# Nanobody substitutions against a YceI-like protein

The target is a lipid/polyisoprenoid-binding YceI-like domain-containing protein from Burkholderiales.

Target sequence: MKTAAFFIAALSLCGLAQAEPATYTIEPTHTFVTYEISHFGTSTNRGRFDKKEGTVQLDKAAKTGKVEISFDIASVNTGVPGMNKHLQGDDFFSSDKFPTAKFVGDKFSFNGDKVSEVQGQLTLKDKTAPVTLKATNFNCYQSPMLKREVCGGDFEAVIDRTQWGIDYGLAYGFPKNVKLIIQVEAIKQ

Starting nanobody, numbered sequentially along the chain: QVQLVESGGGLVQPGGSLRLSCAASGFIFRDHIMSWVRQAPGEGFEWVSSIFKGGYTFDGDSAKGRFTTSRDDAKNTLYLQMSNLQPEDTGVYYCATGEDDFWYGGKESWGQGTQVTVSS

Here is the predicted structure of the unmutated complex.
Amino acid sequence: MKTAAFFIAALSLCGLAQAEPATYTIEPTHTFVTYEISHFGTSTNRGRFDKKEGTVQLDKAAKTGKVEISFDIASVNTGVPGMNKHLQGDDFFSSDKFPTAKFVGDKFSFNGDKVSEVQGQLTLKDKTAPVTLKATNFNCYQSPMLKREVCGGDFEAVIDRTQWGIDYGLAYGFPKNVKLIIQVEAIKQ
Amino acid sequence: QVQLVESGGGLVQPGGSLRLSCAASGFIFRDHIMSWVRQAPGEGFEWVSSIFKGGYTFDGDSAKGRFTTSRDDAKNTLYLQMSNLQPEDTGVYYCATGEDDFWYGGKESWGQGTQVTVSS
């Protein structure tokens, strides 16, 4: 009578309570993008951006995700103050005019339960172009200290800086291709 | 004032060769890093090669094994010997140089370019 109808309704509701995207907040002490560019075929110049923020949505059951992450250009850190200042100038990023770089990734690929690739769009200065991030590592764990899940990994990409109009240094023999080395961790909300 | 004038471009068949020249003036040529940079139709600039004082060369991937960069400091002239040319080598080839002070910025100077066209 009433009990049978109630159980059918309860089972239908439980069947609809499926996995949904979980939102993760970028953890700034374990998240960095580092660029690499050859210096005359002899050594590798590196710099990273120390200030960033963003979120990740991840649906492990549906094997989908979305990431939005912004980097503060004025936080560029090469270990050389003069180079940091030059990179912020009009020869490169023009940080007074374009204070942030932004990546929006909305096509995640998985190998098993692990993110293997993120396709998206990188905005530098006034231009947006496609970038594909390839995972070299991905993992999730339950942090006993935070009492929350943490997901993250290591990713790499190669970009052509001239796609964003960053042409300075070609006369010095600096190539157009820049490698990105990406560390990321994000904490489940 | 810095002047860079490229010459030697033209139409060549696939597998062919060309020698580009760049006449330089307005600076102490022998003390500068000299570079070749190219631009294919509808694309951005691509660094091809550089040559230091003393003759050490550093080549981009597109140049390795096919192109040879050289300089004649007595004639203030930069050269690019290109061999085994392919249609993807088509573009405008620029001679370029910059000041050595990368730390605080430096003015880059470019020539007007010379057209290279590789087609049958």

All structures and binding effects here are computed, so however plausible they look, they are predictions rather than measurements.

## F58→Y

The model suggests that F58→Y may make the binder far more potent than the starting sequence. In CDR2, F58 rests against target loop residues F40 and G41. Tyrosine keeps that packing and adds hydrogen bonds to the target's S38 and the backbone of G41. The side chains differ only by a hydroxyl, which probably finds its polar partners without displacing the ring. This candidate becomes the parent sequence, on which further substitutions are made.

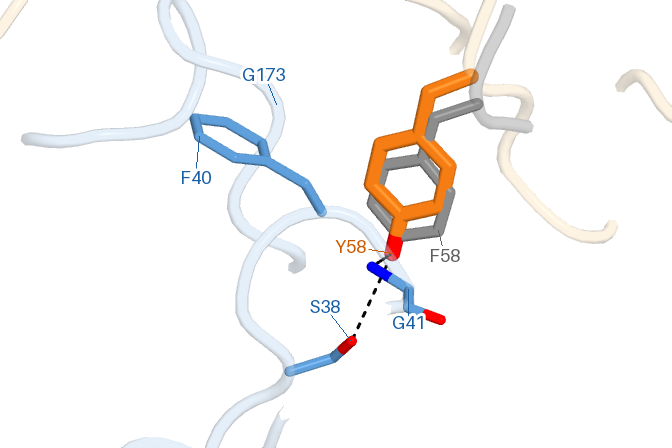
F58→Y beside target S38, F40 and G41, with the old side chain gray, the new one orange and target residues blue. Here and below, any dashes link polar atoms that lie close in one sampled model; the text counts only contacts that most of the models share.

## Y58→T

The Y58→T change seems to hurt predicted binding. Threonine touches target F40 and hydrogen-bonds to its backbone, but gives up S38 and G41. Binder W47 and S50 gain contact with F40, while W47 loses target P175 and binder F102 loses target H86 and F174. A hydroxyl on so short a side chain apparently lacks the necessary reach, and Y58 stays.

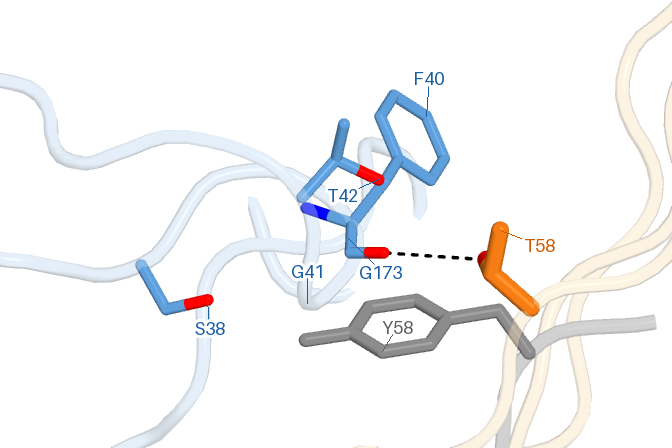
Y58→T with target S38, F40, G41 and T42.

## S35→Y

Relative to the parent sequence, S35→Y seems to strongly disfavor complex formation in the model. S35, in CDR1, sits against target A171 and hydrogen-bonds to its backbone. With tyrosine, no reliable binding pose emerges, so new contacts cannot be described. The ring is probably too large for a spot this close to the target's helix. S35 is kept.

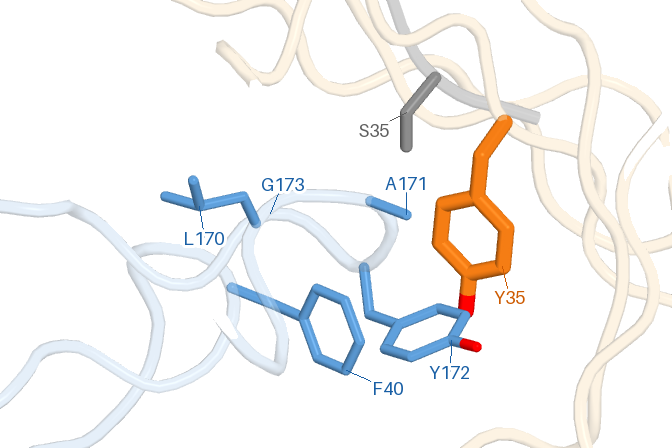
S35→Y with target L170, A171, Y172 and G173.

## I33→L

The model says I33→L strengthens the interface. Isoleucine at this CDR1 position only grazes target F40 and A171, whereas leucine settles against F40 and Y172. The two are equally large and similarly hydrophobic, but leucine branches farther from the backbone, which may help it reach the aromatic rings. L33 joins Y58 in the parent sequence.

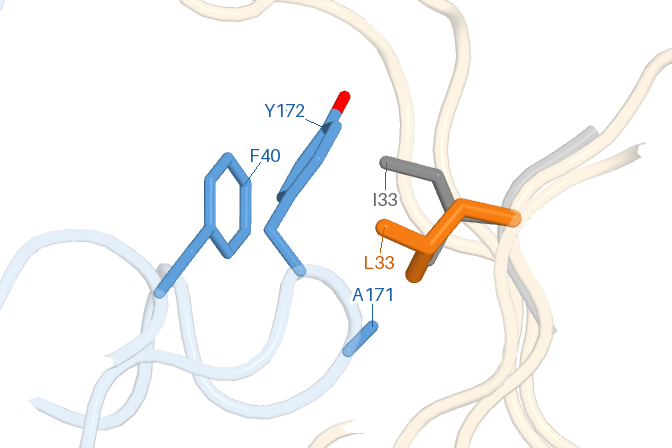
I33→L with target F40, A171 and Y172.

## W103→E

Applied to this binder, W103→E yields tighter predicted binding. The CDR3 tryptophan lies against target V80 and M83, and glutamate retains only M83. The contacts do not explain the gain, although a partly exposed position might suit a charged side chain better than a large ring. E103 is carried forward, making the parent sequence I33→L/F58→Y/W103→E.

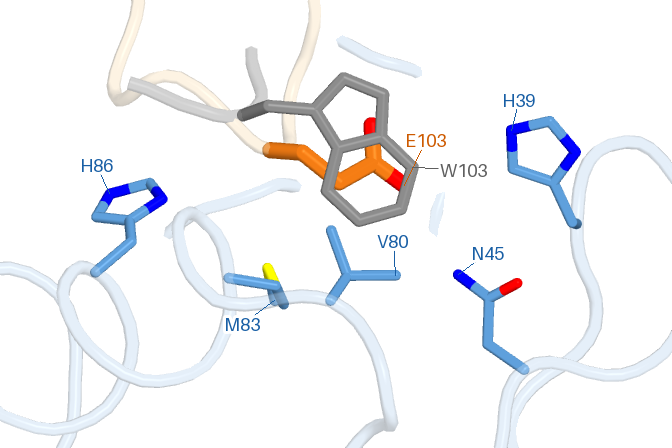
W103→E with target H39, V80, M83 and H86.

## F102→G

Under F102→G, interaction with the target is expected to be disfavored. F102, in CDR3, nestles among target M83, Y168, G169, Y172 and F174, and its backbone hydrogen-bonds to H86. Glycine merely brushes H86, Y168 and Y172, although binder Y104 picks up target V80. Removing the ring probably leaves a hydrophobic pocket unfilled and loosens the loop. F102 remains.

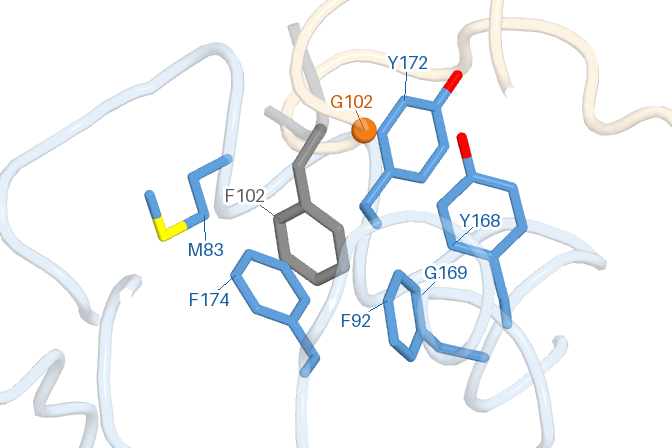
F102→G with target M83, F92, Y168, Y172 and F174.

## G98→V

G98→V may leave the binder about as potent as the parent sequence, by prediction. Valine turns this CDR3 position's faint contact with target Y172 into real packing, and binder E103 gains a hydrogen bond to target H39. However, binder E99 loses its backbone hydrogen bond to Y172, while binder F45 and F102 lose target L170 and M83, respectively. Gains and losses may cancel, and G98 is retained.

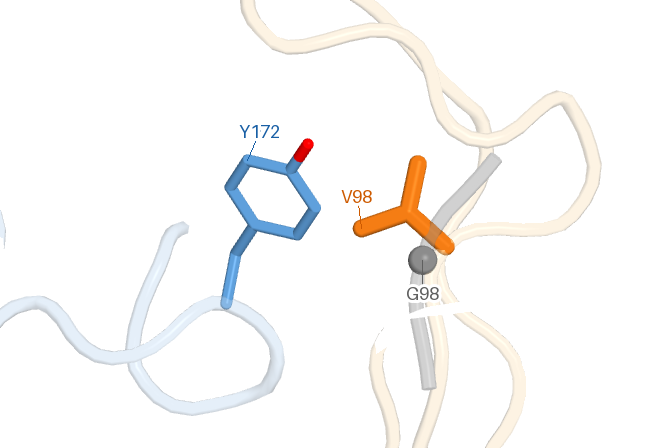
G98→V with target Y172.

## G54→D

The G54→D change seems to do little to predicted binding. Neither glycine nor aspartate at this CDR2 position makes lasting contact with the target, so the charge presumably faces solvent. Binder F102 loses its packing with target M83 and Y168, without an evident overall cost. The parent sequence is unchanged.

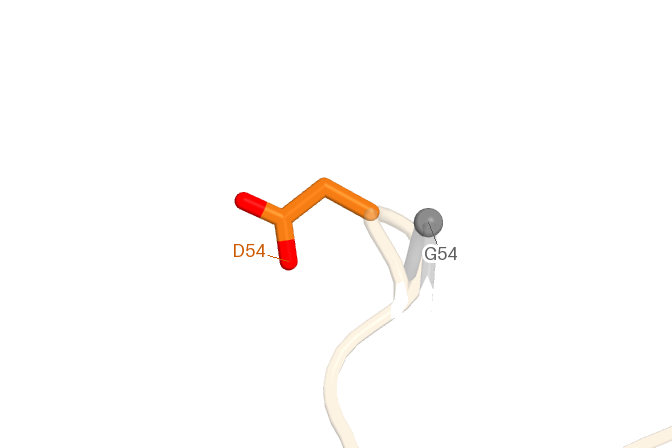
G54→D, with no target residue near enough to draw.

## S35→Y on the current parent sequence

Relative to the parent sequence, which now carries L33 and E103, S35→Y again seems to strongly disfavor the modelled complex. Serine's packing and hydrogen bond with target A171 give way to a complex that cannot be placed with confidence. The repeat suggests a local lack of room that the intervening substitutions do not relieve. S35 stays.

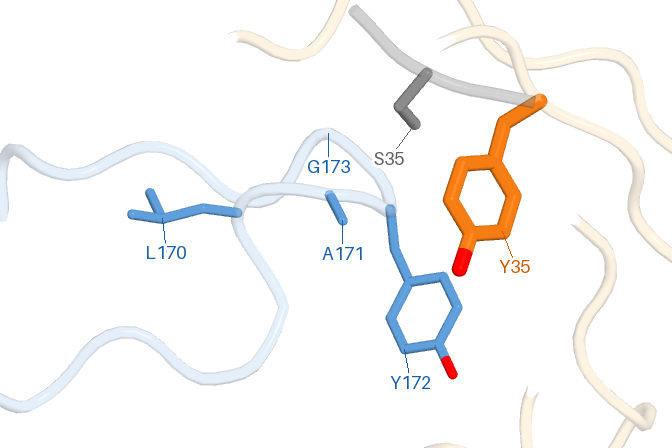
S35→Y with target L170, A171, Y172 and G173.

## Y58→S

The model says Y58→S greatly weakens the interface. Like threonine, serine touches target F40 and hydrogen-bonds to its backbone, but loses S38 and G41. Binder W47 again parts from target P175, and binder G106 loses its backbone hydrogen bond to target Y172. The ring probably both holds the hydroxyl in place and supports the surrounding interface. Y58 is kept.

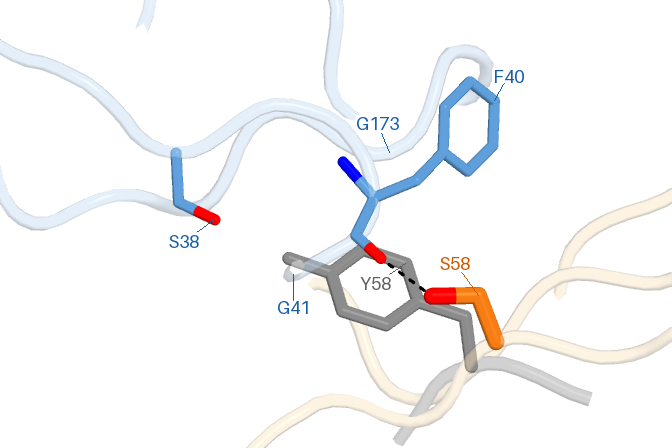
Y58→S with target S38, F40 and G41.

## Y58→I

Applied to the parent sequence, Y58→I yields much looser predicted binding. Isoleucine keeps only the packing against target F40. Binder E103 and Y104 gain target H39 and V80, but binder W47, F102 and G106 lose their links to target P175, M83 and Y172, respectively. With phenylalanine, threonine, serine and isoleucine all trailing tyrosine, the position appears to need ring and hydroxyl together. Y58 remains.

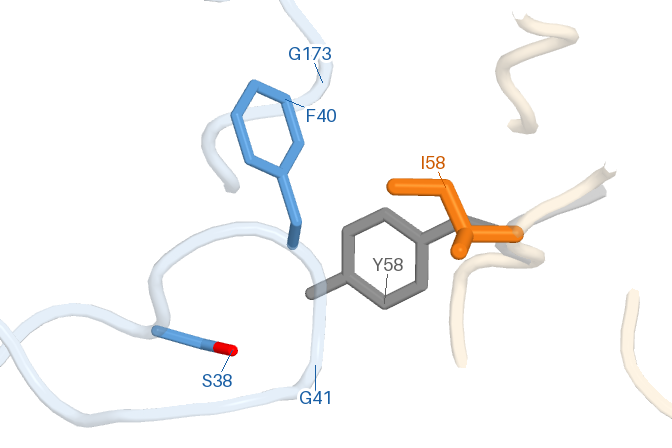
Y58→I with target S38, F40 and G41.

## G106→Y

Under G106→Y, interaction with the target is predicted to be strongly disfavored. The backbone of G106, in CDR3, hydrogen-bonds to target Y168 and Y172, and the tyrosine candidate has no trustworthy pose. Glycine may permit a close approach, or a loop conformation, that a bulky side chain prevents. G106 is retained.

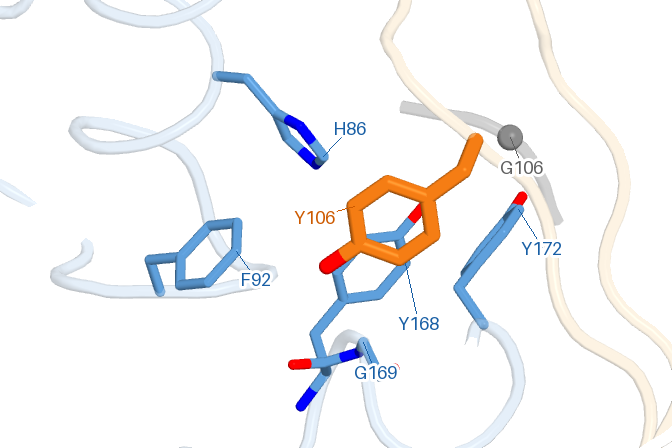
G106→Y laid onto the parent sequence's pose, with target H86, F92, Y168 and Y172.

## F52→Y

F52→Y may make the binder less potent, according to the model. Both rings lie against target F40 from CDR2. Elsewhere, binder E103 gains a hydrogen bond to target H39 and binder F102 loses target M83. These shifts do not clearly explain the decline. Unlike at position 58, the added hydroxyl finds no target partner, so it may be a liability beside a nonpolar surface. F52 stays.

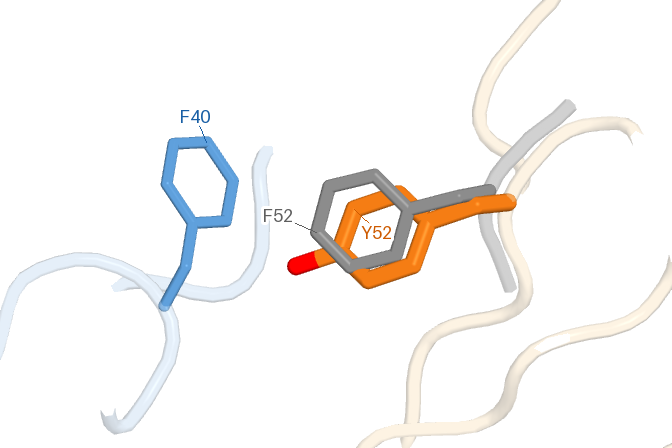
F52→Y with target F40.

## K107→R

The K107→R change seems to make little difference to computed binding. Lysine and arginine at this CDR3 position both only skim target Y172. Exchanging one long, positive side chain for another at the interface's edge presumably changes little that the target encounters. K107 is kept.

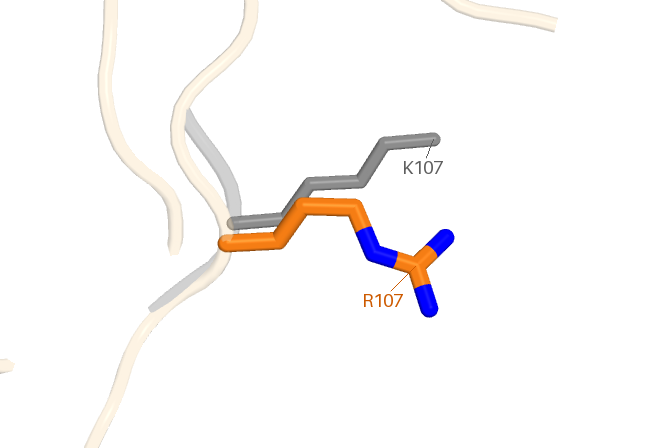
K107→R, with no target residue near enough to draw.

## F52→E

Relative to the parent sequence, F52→E seems to strongly disfavor the predicted complex. Glutamate loses the packing on target F40 and makes no persistent contact of its own. Binder Y58 trades its hydrogen bonds to target S38 and G41 for one to the backbone of target Y172, and binder W47 loses target L170. Together with the tyrosine result, this suggests that a nonpolar ring suits F40 and helps position its neighbors. F52 remains.

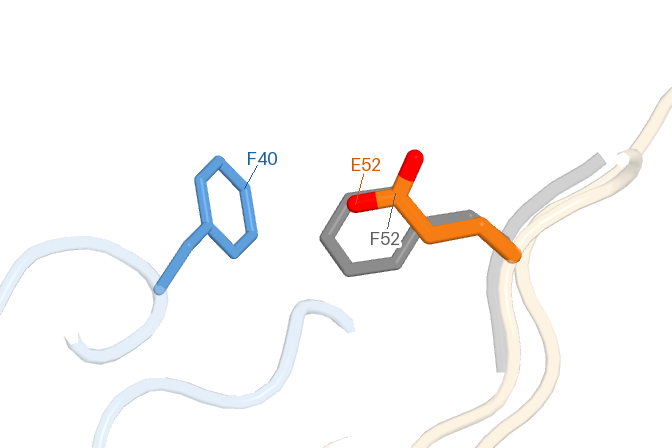
F52→E with target F40.

## The resulting design and what the target favors

The best design is I33→L/F58→Y/W103→E, which has a confidently modelled interface and is predicted to bind far better than the starting nanobody.

Final sequence: QVQLVESGGGLVQPGGSLRLSCAASGFIFRDHLMSWVRQAPGEGFEWVSSIFKGGYTYDGDSAKGRFTTSRDDAKNTLYLQMSNLQPEDTGVYYCATGEDDFEYGGKESWGQGTQVTVSS

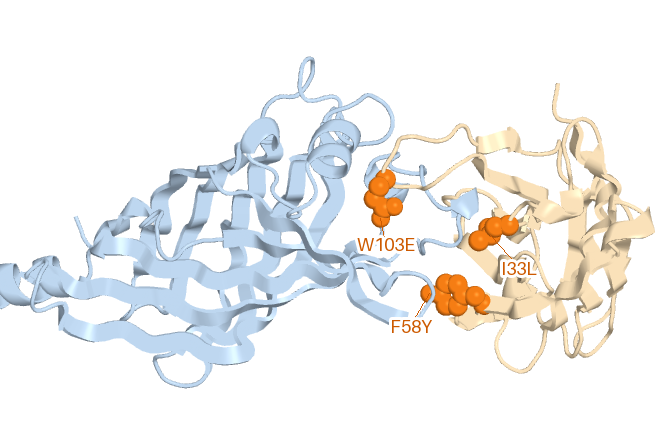
The whole final complex, with the target pale blue, the binder pale orange and the substituted side chains L33, Y58 and E103 as orange spheres.

Around target S38, F40 and G41, the predictions favor tyrosine at binder position 58, for both packing and hydrogen bonding. They also favor nonpolar side chains against F40, namely phenylalanine at binder position 52 and leucine at 33, which reaches target Y172 as well.

The target's stretch from D167 to K176 carries much of the remaining interface. Here the predictions favor the ring of binder F102 among target Y168, Y172 and F174, and the small binder residues S35 and G106 where hydrogen bonds involving a backbone call for close approach. Binder V37, F45, W47 and W110 cover target L170, and binder E108 hydrogen-bonds to the backbone of target G169 and A171, though these positions are untested. At binder position 103, glutamate is preferred to tryptophan for reasons that remain unclear, while the substitutions tried at 54, 98 and 107 are roughly neutral.

The predictions argue against bulk at binder positions 35 and 106, added polarity at 52, and loss of the aromatic ring at 58 or 102.